# Interface replacements in a three-helix minibinder against demethylmenaquinone methyltransferase

## Starting design

The target is demethylmenaquinone methyltransferase from Actinomycetes, an enzyme of menaquinone (vitamin K2) biosynthesis; the chain used may be one domain of it. The binder is a 63-residue minibinder made of three helices. All structures and effects reported here were computed, and none was measured by experiment.

Target sequence: MTEAKAFDRVADDYDRMRGGMERGRQAAAQLAGDLAPGPVLEVGVGTGIVAAGLAELGHDVRGVDVSPPMLARAAERLPGRVCVGDARALPFADASFDNVVFTHVLHLVGDMPRALRETARVLRPGGRLLAVHGDPAADPDELVAVLDRLAVLQPRRPDTPEGLDAAAREVGLERLRHEFAPDYERATTPRQLLESLERRLPPYLWDVDDDTWARVVEPALAALRALPDQDRPRVQQWRVHRSVYVRS

Starting binder sequence: MMTREEILKEVKRYFKALNKYFMGPNDGNDDFFFDQLDKASDESLERLLEIFRERMREYFGER

Backbone model:
């Protein structure tokens, strides 16, 4: 199997998890009303579904990512429009974009204050940062209750509304708008979640020692096993933070 | 100590190599991106050089 085919498999799996182009078009439509006229940069472009959705709406969009499987797929969708790039050192000149977009990636950039400084640098005066960020939340149900038990194991995110706002202000980005609003729907069965947790698929479980597993994870697994209708999907509407900033 | 011209040359070399490795026939090695690098500040180029060297080591790292 060639290296290119291995990348294709990883990127295809990621697309299926994220809902593919249908999800990309939906996300693009939610962003489009807040874009300023002019060029758009998506940082953390992934497989390109959001950027491609924006391009379908007629926007002049480019994207960067640090992941080979993601960029290989993105380049198929957006030939000539994507390149390798790290949010902490963007390969662009000062004041070259009217919009910078982060969709669910600010918590992954490793140094959010530095990424925002780079964002402010590449934005033209009057240009906009659009961010979909922070911890998603859903109304409580029996699966969300189990996930809440595990929250102590998850790393703290820097991109809360307050964290993002503080870091953005330090680099001359002023908030125009913030909302906490529906973004996506997810259907999961208790059996699917149980299998995922038992296999340690979420990264926050990878290094959990035996004592912590017995004390924290095993009670959550027991609660999942006790739920009725193990194969009936529970559907959650997940809300996210969306914020719009302007550069002076 | 490298001059801006030397740093820019190395940054372009790494950028071209990484994009070709990542994207193959669809690489992002077109005039727009190189024009952006030509216009980048000295600070940006120094940071890019550091990051691209890290990425080269990560992906080609055995040498």

The starting design lay across a largely hydrophobic surface of the target. From helix 1, the binder's F15, F22 and M23 reached a patch that included the target's L71, C83 and V84, while N19 hydrogen-bonded to the backbone of V84. From helix 2, F32 sat against the target's R62, F92 and F97. Its neighbour F33 covered R62, R81, V82, C83 and F92, and L37 rested on P91. Q36 touched F92 and hydrogen-bonded to S96 and to the backbone of A93.

Helix 3 had a more mixed character. The binder's L48 met A89 and P91 of the target, and Y59 lay on P68 and hydrogen-bonded to the backbone of V66. R55 contacted V66 and formed a salt bridge with D86, but it also sat close to R88, which carries the same charge.

In each round, replacements were made in the parent sequence, the best design at that point, and the result was compared with it.

## Round 1: F32->I

Replacing F32 in helix 2 with isoleucine was predicted to impair binding severely, so the parent sequence was kept. The phenylalanine had been in contact with the target's R62, F92 and F97. The model could not place I32 reliably, so its new contacts cannot be read. Isoleucine is hydrophobic but not aromatic, and the loss of the flat ring beside two target phenylalanines probably mattered.

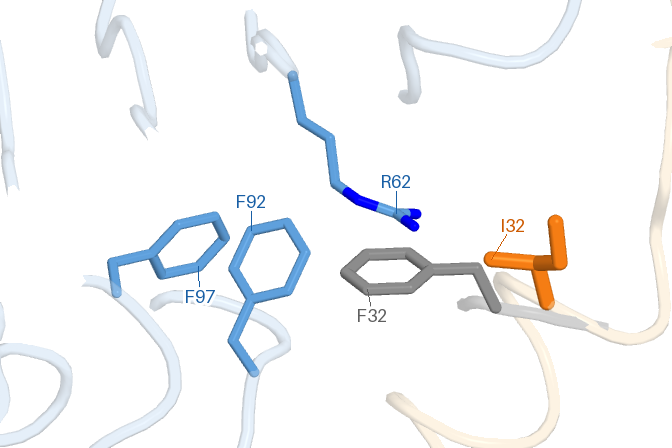
Close-up of F32->I, with the old side chain in gray, the new one in orange and the target's R62, F92 and F97 in blue. These views use one predicted model apiece and draw its polar contacts as dashes; the text follows the consensus of the predictions, so the two can differ.

## Round 2: L37->F

L37, also in helix 2, was replaced with phenylalanine, and the modelled interface deteriorated. The parent sequence stayed in place. Both side chains rested on the target's P91, so the local contact survived. The binder as a whole shifted, however: F15 lost V84, and N19 lost C83 and its hydrogen bond to the backbone of V84, while F22 gained only P69. The larger ring may have been accommodated at the expense of helix 1.

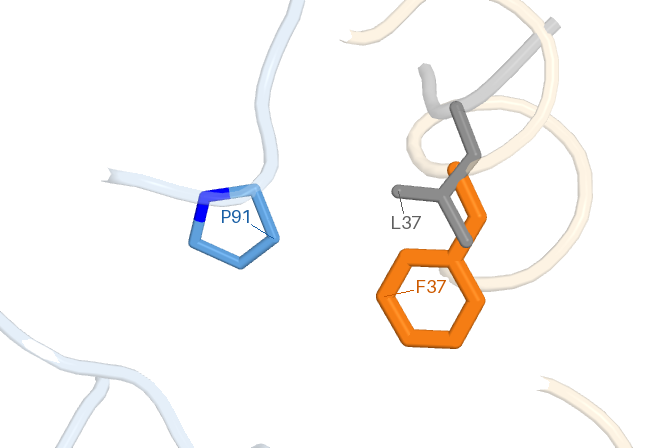
Close-up of L37->F, showing the target's P91.

## Round 3: L37->I + E54->D

This pair joined a second replacement of L37 to a shortened acid in helix 3. It made a far poorer predicted binder and was not carried forward. I37 kept only a marginal contact with the target's P91, where L37 had rested firmly. E54 had been only loosely near the target's R88, and D54 had no lasting contact. Elsewhere, F15 lost V84, N19 lost C83 and F22 lost L71. The two replacements were not separated, so neither can be blamed alone.

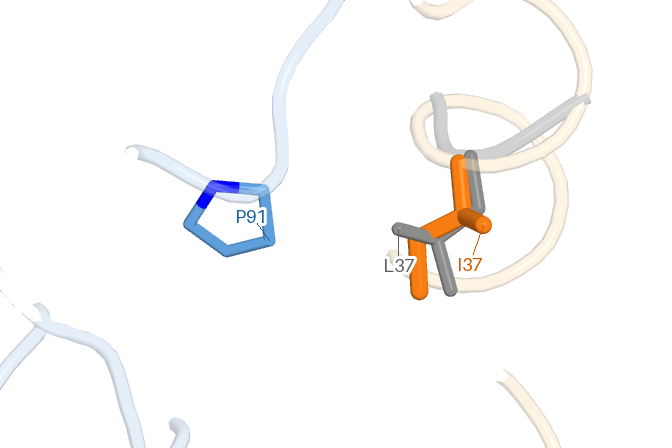
Close-up of L37->I, showing the target's P91.

## Round 4: F15->Y + Q36->N

With F15 in helix 1 changed to tyrosine and Q36 in helix 2 to asparagine, the design was far inferior by the score, and the parent sequence was retained. F15 had covered the target's C83, V84 and P91; Q36 had touched F92 and hydrogen-bonded to S96 and the backbone of A93. Neither new side chain was placed dependably. Tyrosine adds a polar hydroxyl and asparagine is shorter than glutamine, but the pair does not show which change did the damage.

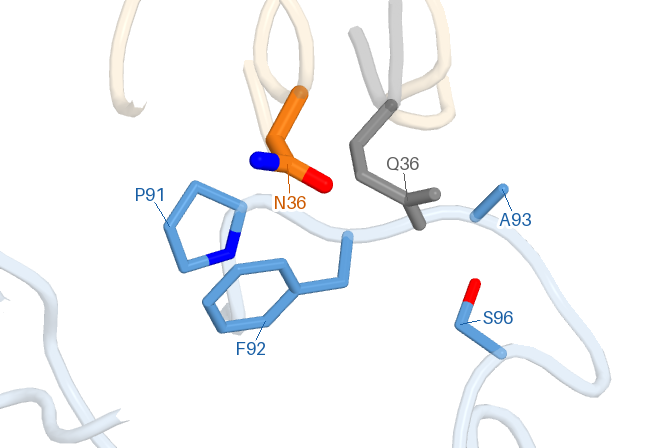
Close-up of Q36->N, showing the target's P91, F92, A93 and S96.

## Round 5: L18->Q

Exchanging L18 in helix 1 for glutamine was expected to reduce affinity, and the parent sequence again stood. L18 had only brushed the target's V84, and Q18 came loosely near L71, C83 and V84. The binder shifted. F22 gained A72, A40 gained P91 and S44 gained a hydrogen bond to the backbone of L90, but F15 lost V84, and N19 lost both C83 and its hydrogen bond to the V84 backbone. A polar side chain is likely a poor neighbour for this hydrophobic patch.

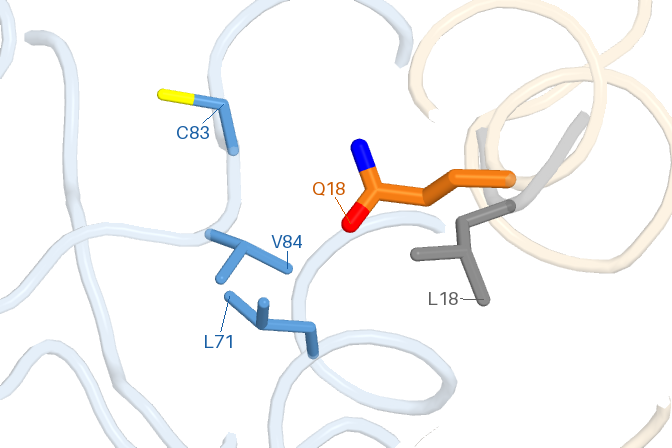
Close-up of L18->Q, with the old binder laid onto the new pose and the target's L71, C83 and V84 shown.

## Round 6: Q36->K

Lysine in place of Q36 was predicted to impair binding strongly, and the replacement was dropped. The parent glutamine touched the target's F92 and hydrogen-bonded to S96 and to the backbone of A93. K36 had no reliable position in the model. Lysine is long enough to reach outward, but it brings a positive charge and lacks the amide group, which may explain the loss.

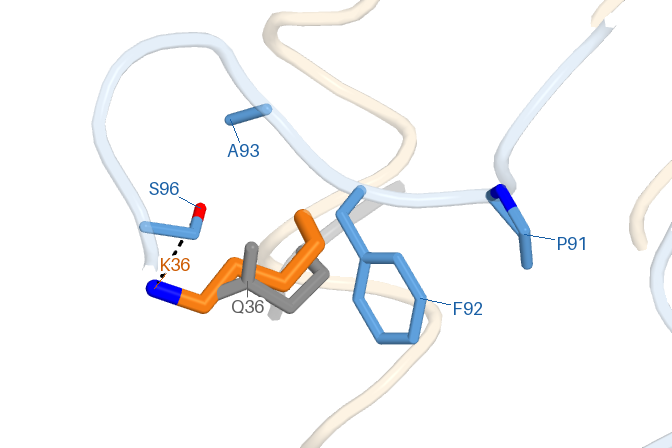
Close-up of Q36->K, showing the target's P91, F92, A93 and S96.

## Round 7: Y21->F

Removing the hydroxyl of Y21 in helix 1 left the predicted binding essentially unchanged, and the parent sequence was not updated. Y21 had hydrogen-bonded to the target's E3. F21 could not do so, but it lay against P68 instead. The exchange of a polar contact for a hydrophobic one may have roughly balanced out.

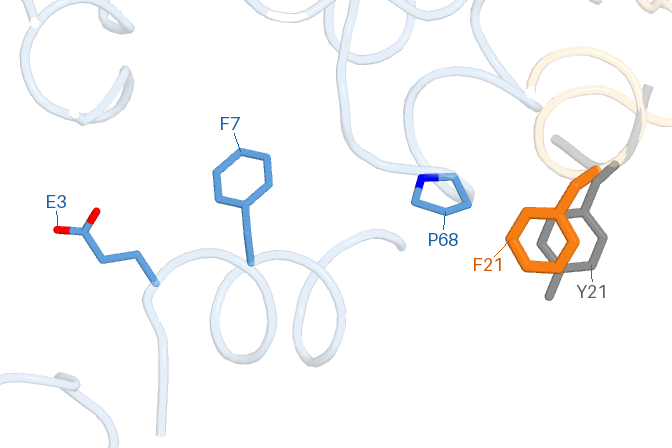
Close-up of Y21->F, showing the target's E3, F7 and P68.

## Round 8: F32->Q

A glutamine at position 32 gave a much poorer predicted binder, leaving the parent sequence as before. Q32 hydrogen-bonded to the target's R62, but the contacts of F32 with F92 and F97 disappeared. The neighbouring F33 also lost R62, R81 and V82. One polar contact apparently did not make up for the missing aromatic surface, in keeping with the result for isoleucine here.

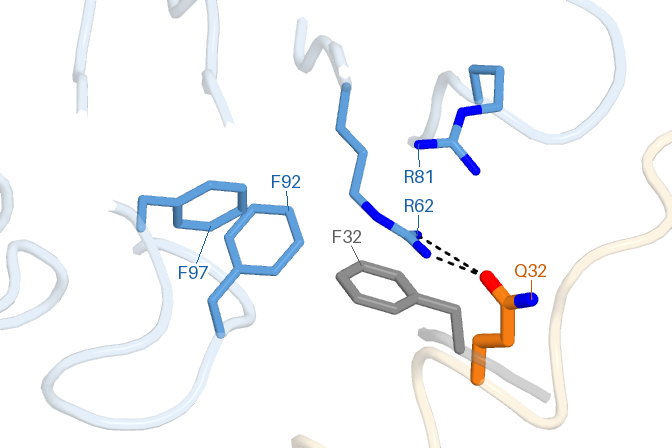
Close-up of F32->Q, showing the target's R62, R81, F92 and F97.

## Round 9: F15->W + E43->Q

Here F15 was enlarged to tryptophan while E43 in helix 3 became glutamine. The modelled interface deteriorated greatly, and the parent sequence remained. W15 kept the target's C83 but lost V84 and P91. F22 lost L71 and V84, and N26 lost A75. E43 had made no lasting contact, and Q43 only came near R114. The larger ring may have fitted poorly, although the paired design cannot prove it.

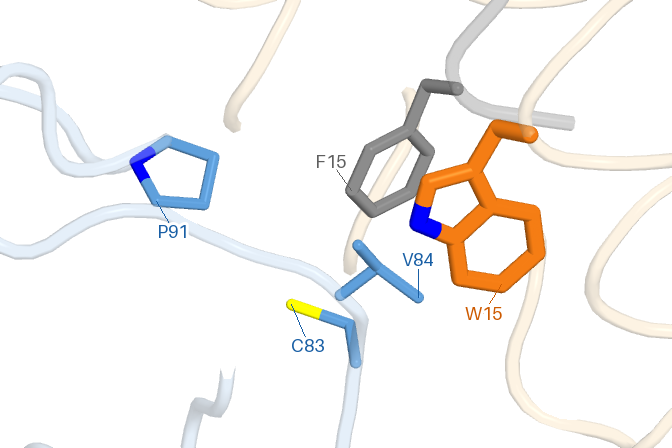
Close-up of F15->W, showing the target's C83, V84 and P91.

## Round 10: F15->E

Glutamate at position 15 was far inferior by the score and was not adopted. E15 still touched the target's C83, but the contacts with V84 and P91 were gone, and F22 again lost L71 and V84. As this was a single replacement, the loss belongs to it. A negative charge among hydrophobic target residues is the likely reason.

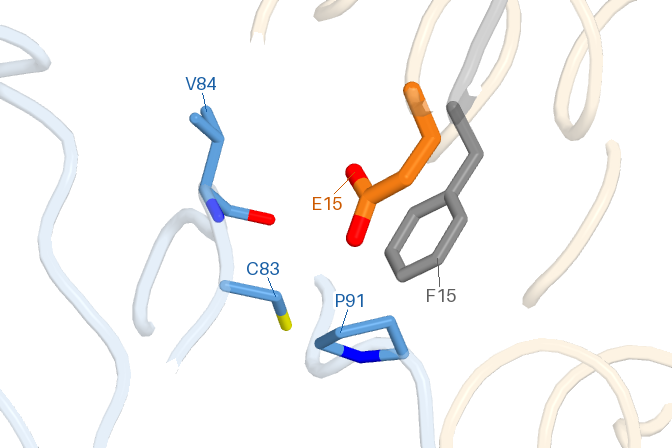
Close-up of F15->E, showing the target's C83, V84 and P91.

## Round 11: R55->Y

Replacing R55 in helix 3 with tyrosine improved the modelled interface, and Y55 entered the parent sequence. The arginine's salt bridge with the target's D86 was lost, but Y55 hydrogen-bonded to D86 and lay against both D86 and V66. Elsewhere I51 gained R88, while R47 lost A89. Taking a positive charge away from the target's R88 probably helped.

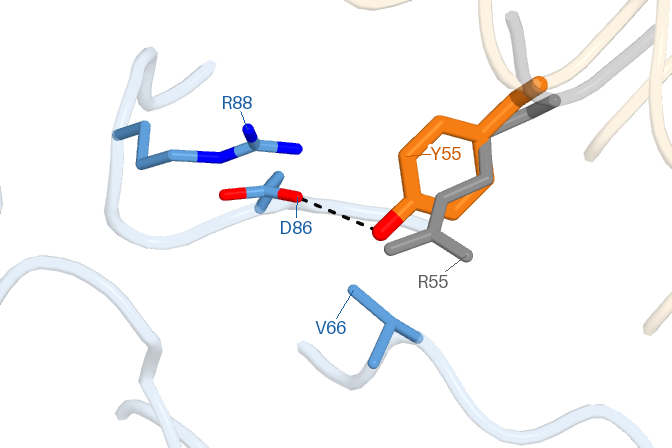
Close-up of R55->Y, showing the target's V66, D86 and R88.

## Round 12: N29->Q + Y55->N

This pair changed N29, in the loop between helices 1 and 2, and the newly adopted Y55. It was a poorer predicted binder, so Y55 was kept. N55 had no lasting contact with the target, whereas Y55 had covered V66 and D86 and hydrogen-bonded to D86. Q29 only approached G80 and V82. Gains by L18 on V84, by Y21 on P68 and by Y59 at the backbone of V66 did not rescue the score. Asparagine's small size may be part of the cause, but the pair was not separated.

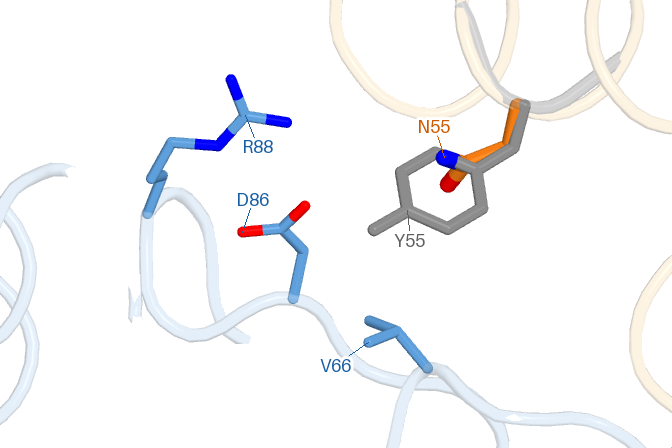
Close-up of Y55->N, showing the target's V66, D86 and R88.

## Round 13: D27->Y + Y55->W

Tyrosine at loop position 27 and tryptophan at position 55 were together expected to enhance affinity, and both were carried into the parent sequence. W55 contacted the target's V66, V84, G85 and D86, a wider area than Y55 had covered, though without the hydrogen bond to D86. The backbone of Y27 hydrogen-bonded with the backbone of G80, so the contacts show no role for the tyrosine side chain itself. N26 gained E76, whereas F15 lost V84, F22 lost V66 and S44 lost its hydrogen bond to R121. The broad aromatic surface of tryptophan may have helped, but the gain belongs to the pair.

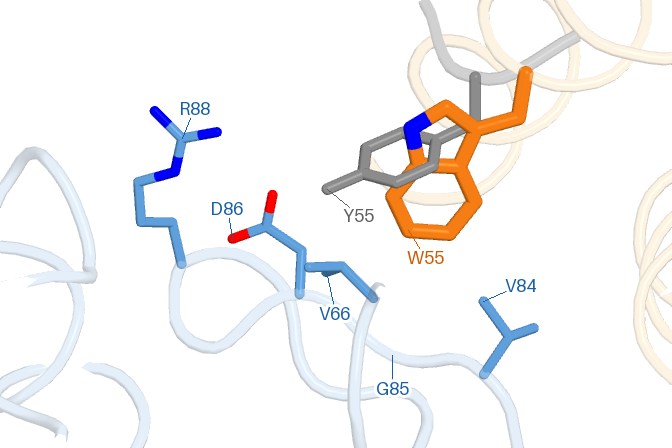
Close-up of Y55->W, showing the target's V66, V84, G85, D86 and R88.

## Round 14: M23->Q + L37->M

Changing M23 in helix 1 to glutamine and L37 to methionine left the predicted binding about level, and the parent sequence was not altered. Q23 kept the target's A75 and V82 and hydrogen-bonded to the backbone of V82, but gave up L71 and C83. M37 was only loosely near P91. F22 gained V66 and a backbone hydrogen bond with A72, and Y21 gained P68; F15 lost P91 and Y27 lost its backbone bond with G80. The new polar contact may have offset some lost hydrophobic contact.

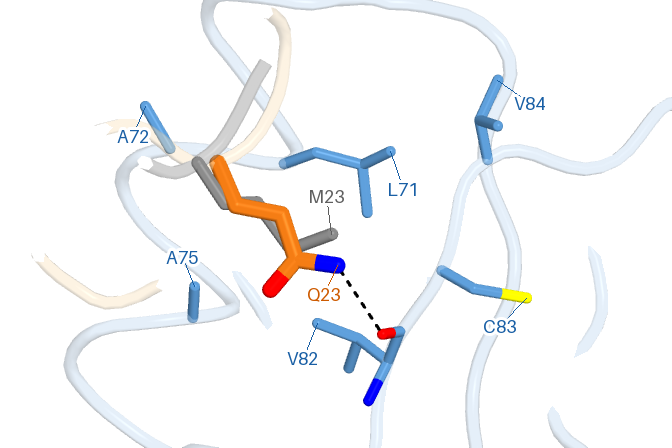
Close-up of M23->Q, showing the target's L71, A72, A75, V82, C83 and V84.

## Round 15: L18->I + L37->A

With isoleucine at position 18 and alanine at position 37, the design was predicted to bind far less well, and the parent sequence was kept. I18 made firmer contact with the target's V84 than L18 had, but A37 no longer reached P91 steadily. F33 gained P91, while F15 lost it and F22 lost L71 and V84. Alanine's small side chain may have left a gap, though the two effects remain entangled.

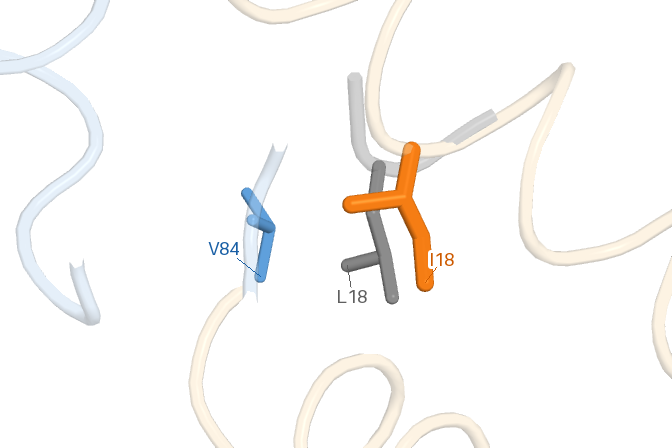
Close-up of L18->I, showing the target's V84.

## Round 16: F15->L

Leucine in place of F15 scored on a par with the parent sequence, which was left unchanged. L15 kept the target's C83 and lost P91. N26 gained a hydrogen bond to the backbone of A72, while N19 lost V84 and Y27 lost its backbone bond with G80. Leucine is smaller than phenylalanine but also hydrophobic, which probably explains why it was tolerated.

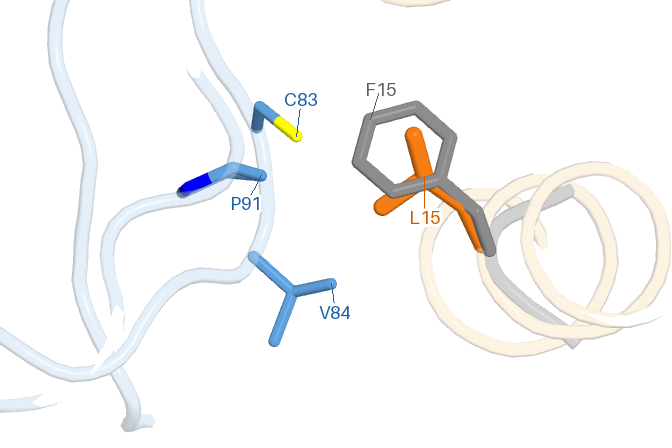
Close-up of F15->L, showing the target's C83, V84 and P91.

## Round 17: F22->Y + F33->L

Replacing two phenylalanines, F22 in helix 1 and F33 in helix 2, produced a far poorer predicted binder, and neither replacement was retained. Y22 kept the target's P68 and gained F7, but lost L71 and V84. L33 kept C83 and gained P91, but lost G80, R81, V82 and F92. F15 exchanged C83 for V84, I51 gained D86, N19 lost V84 and N26 lost E76. The lost aromatic surface at position 33 is a plausible contributor, but the pair cannot assign the blame.

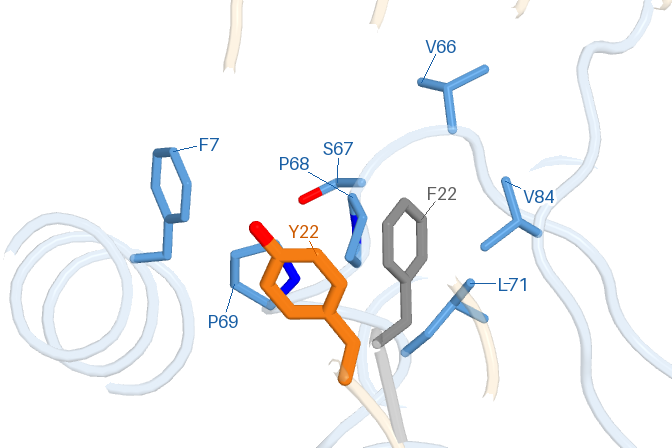
Close-up of F22->Y, showing the target's F7, V66, S67, P68, P69, L71 and V84.

## Final design

The best design overall was the parent sequence established in round 13. It differed from the starting design by D27->Y and R55->W, was a far better predicted binder, and had a confidently modelled interface.

Final binder sequence: MMTREEILKEVKRYFKALNKYFMGPNYGNDDFFFDQLDKASDESLERLLEIFREWMREYFGER

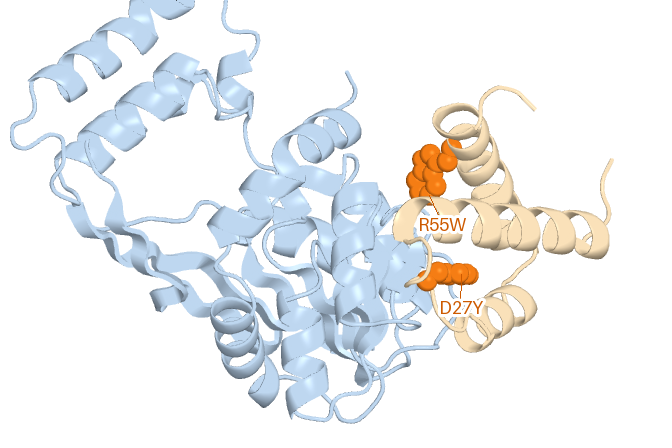
The whole final complex, with the target in pale blue, the binder in pale orange and the side chains that differ from the start as orange spheres.

## What this target wants from a binder

The predictions favor a binder that covers the target's hydrophobic surface with well-fitted nonpolar side chains and adds a few specific polar contacts. The clearest requirement is phenylalanine at position 32, against the target's R62, F92 and F97: both isoleucine and glutamine were heavily penalized there. Position 15, near C83 and P91, favors an uncharged hydrophobic side chain. Phenylalanine and leucine were about equal, and glutamate was strongly disfavored. Tyrosine and tryptophan appeared only in poor pairs, so they are doubtful rather than excluded.

At position 36, glutamine should be kept for its contacts with F92, S96 and the backbone of A93. Lysine failed on its own, and asparagine failed alongside another replacement. At position 37, leucine against P91 is the safest choice. Phenylalanine was worse, isoleucine and alanine occurred in much worse pairs, and methionine was tolerated together with M23->Q. Position 18 disfavors glutamine, while position 21 accepts tyrosine or phenylalanine.

Position 55, facing V66 and D86 with R88 nearby, favors an aromatic side chain over arginine. Tyrosine improved the prediction alone, and tryptophan did so further alongside D27->Y, whose separate value is unknown. Phenylalanines 22 and 33 are best kept, although they were tested only together. N19, L48 and Y59 also contact the target but were never varied, so their importance is untested.

The main things to avoid are charge or added polarity within the hydrophobic patch, loss of the aromatic ring at position 32, and positive charge beside the target's R88. A new hydrogen bond is not enough by itself: Q32 gained one with R62 and still scored far worse.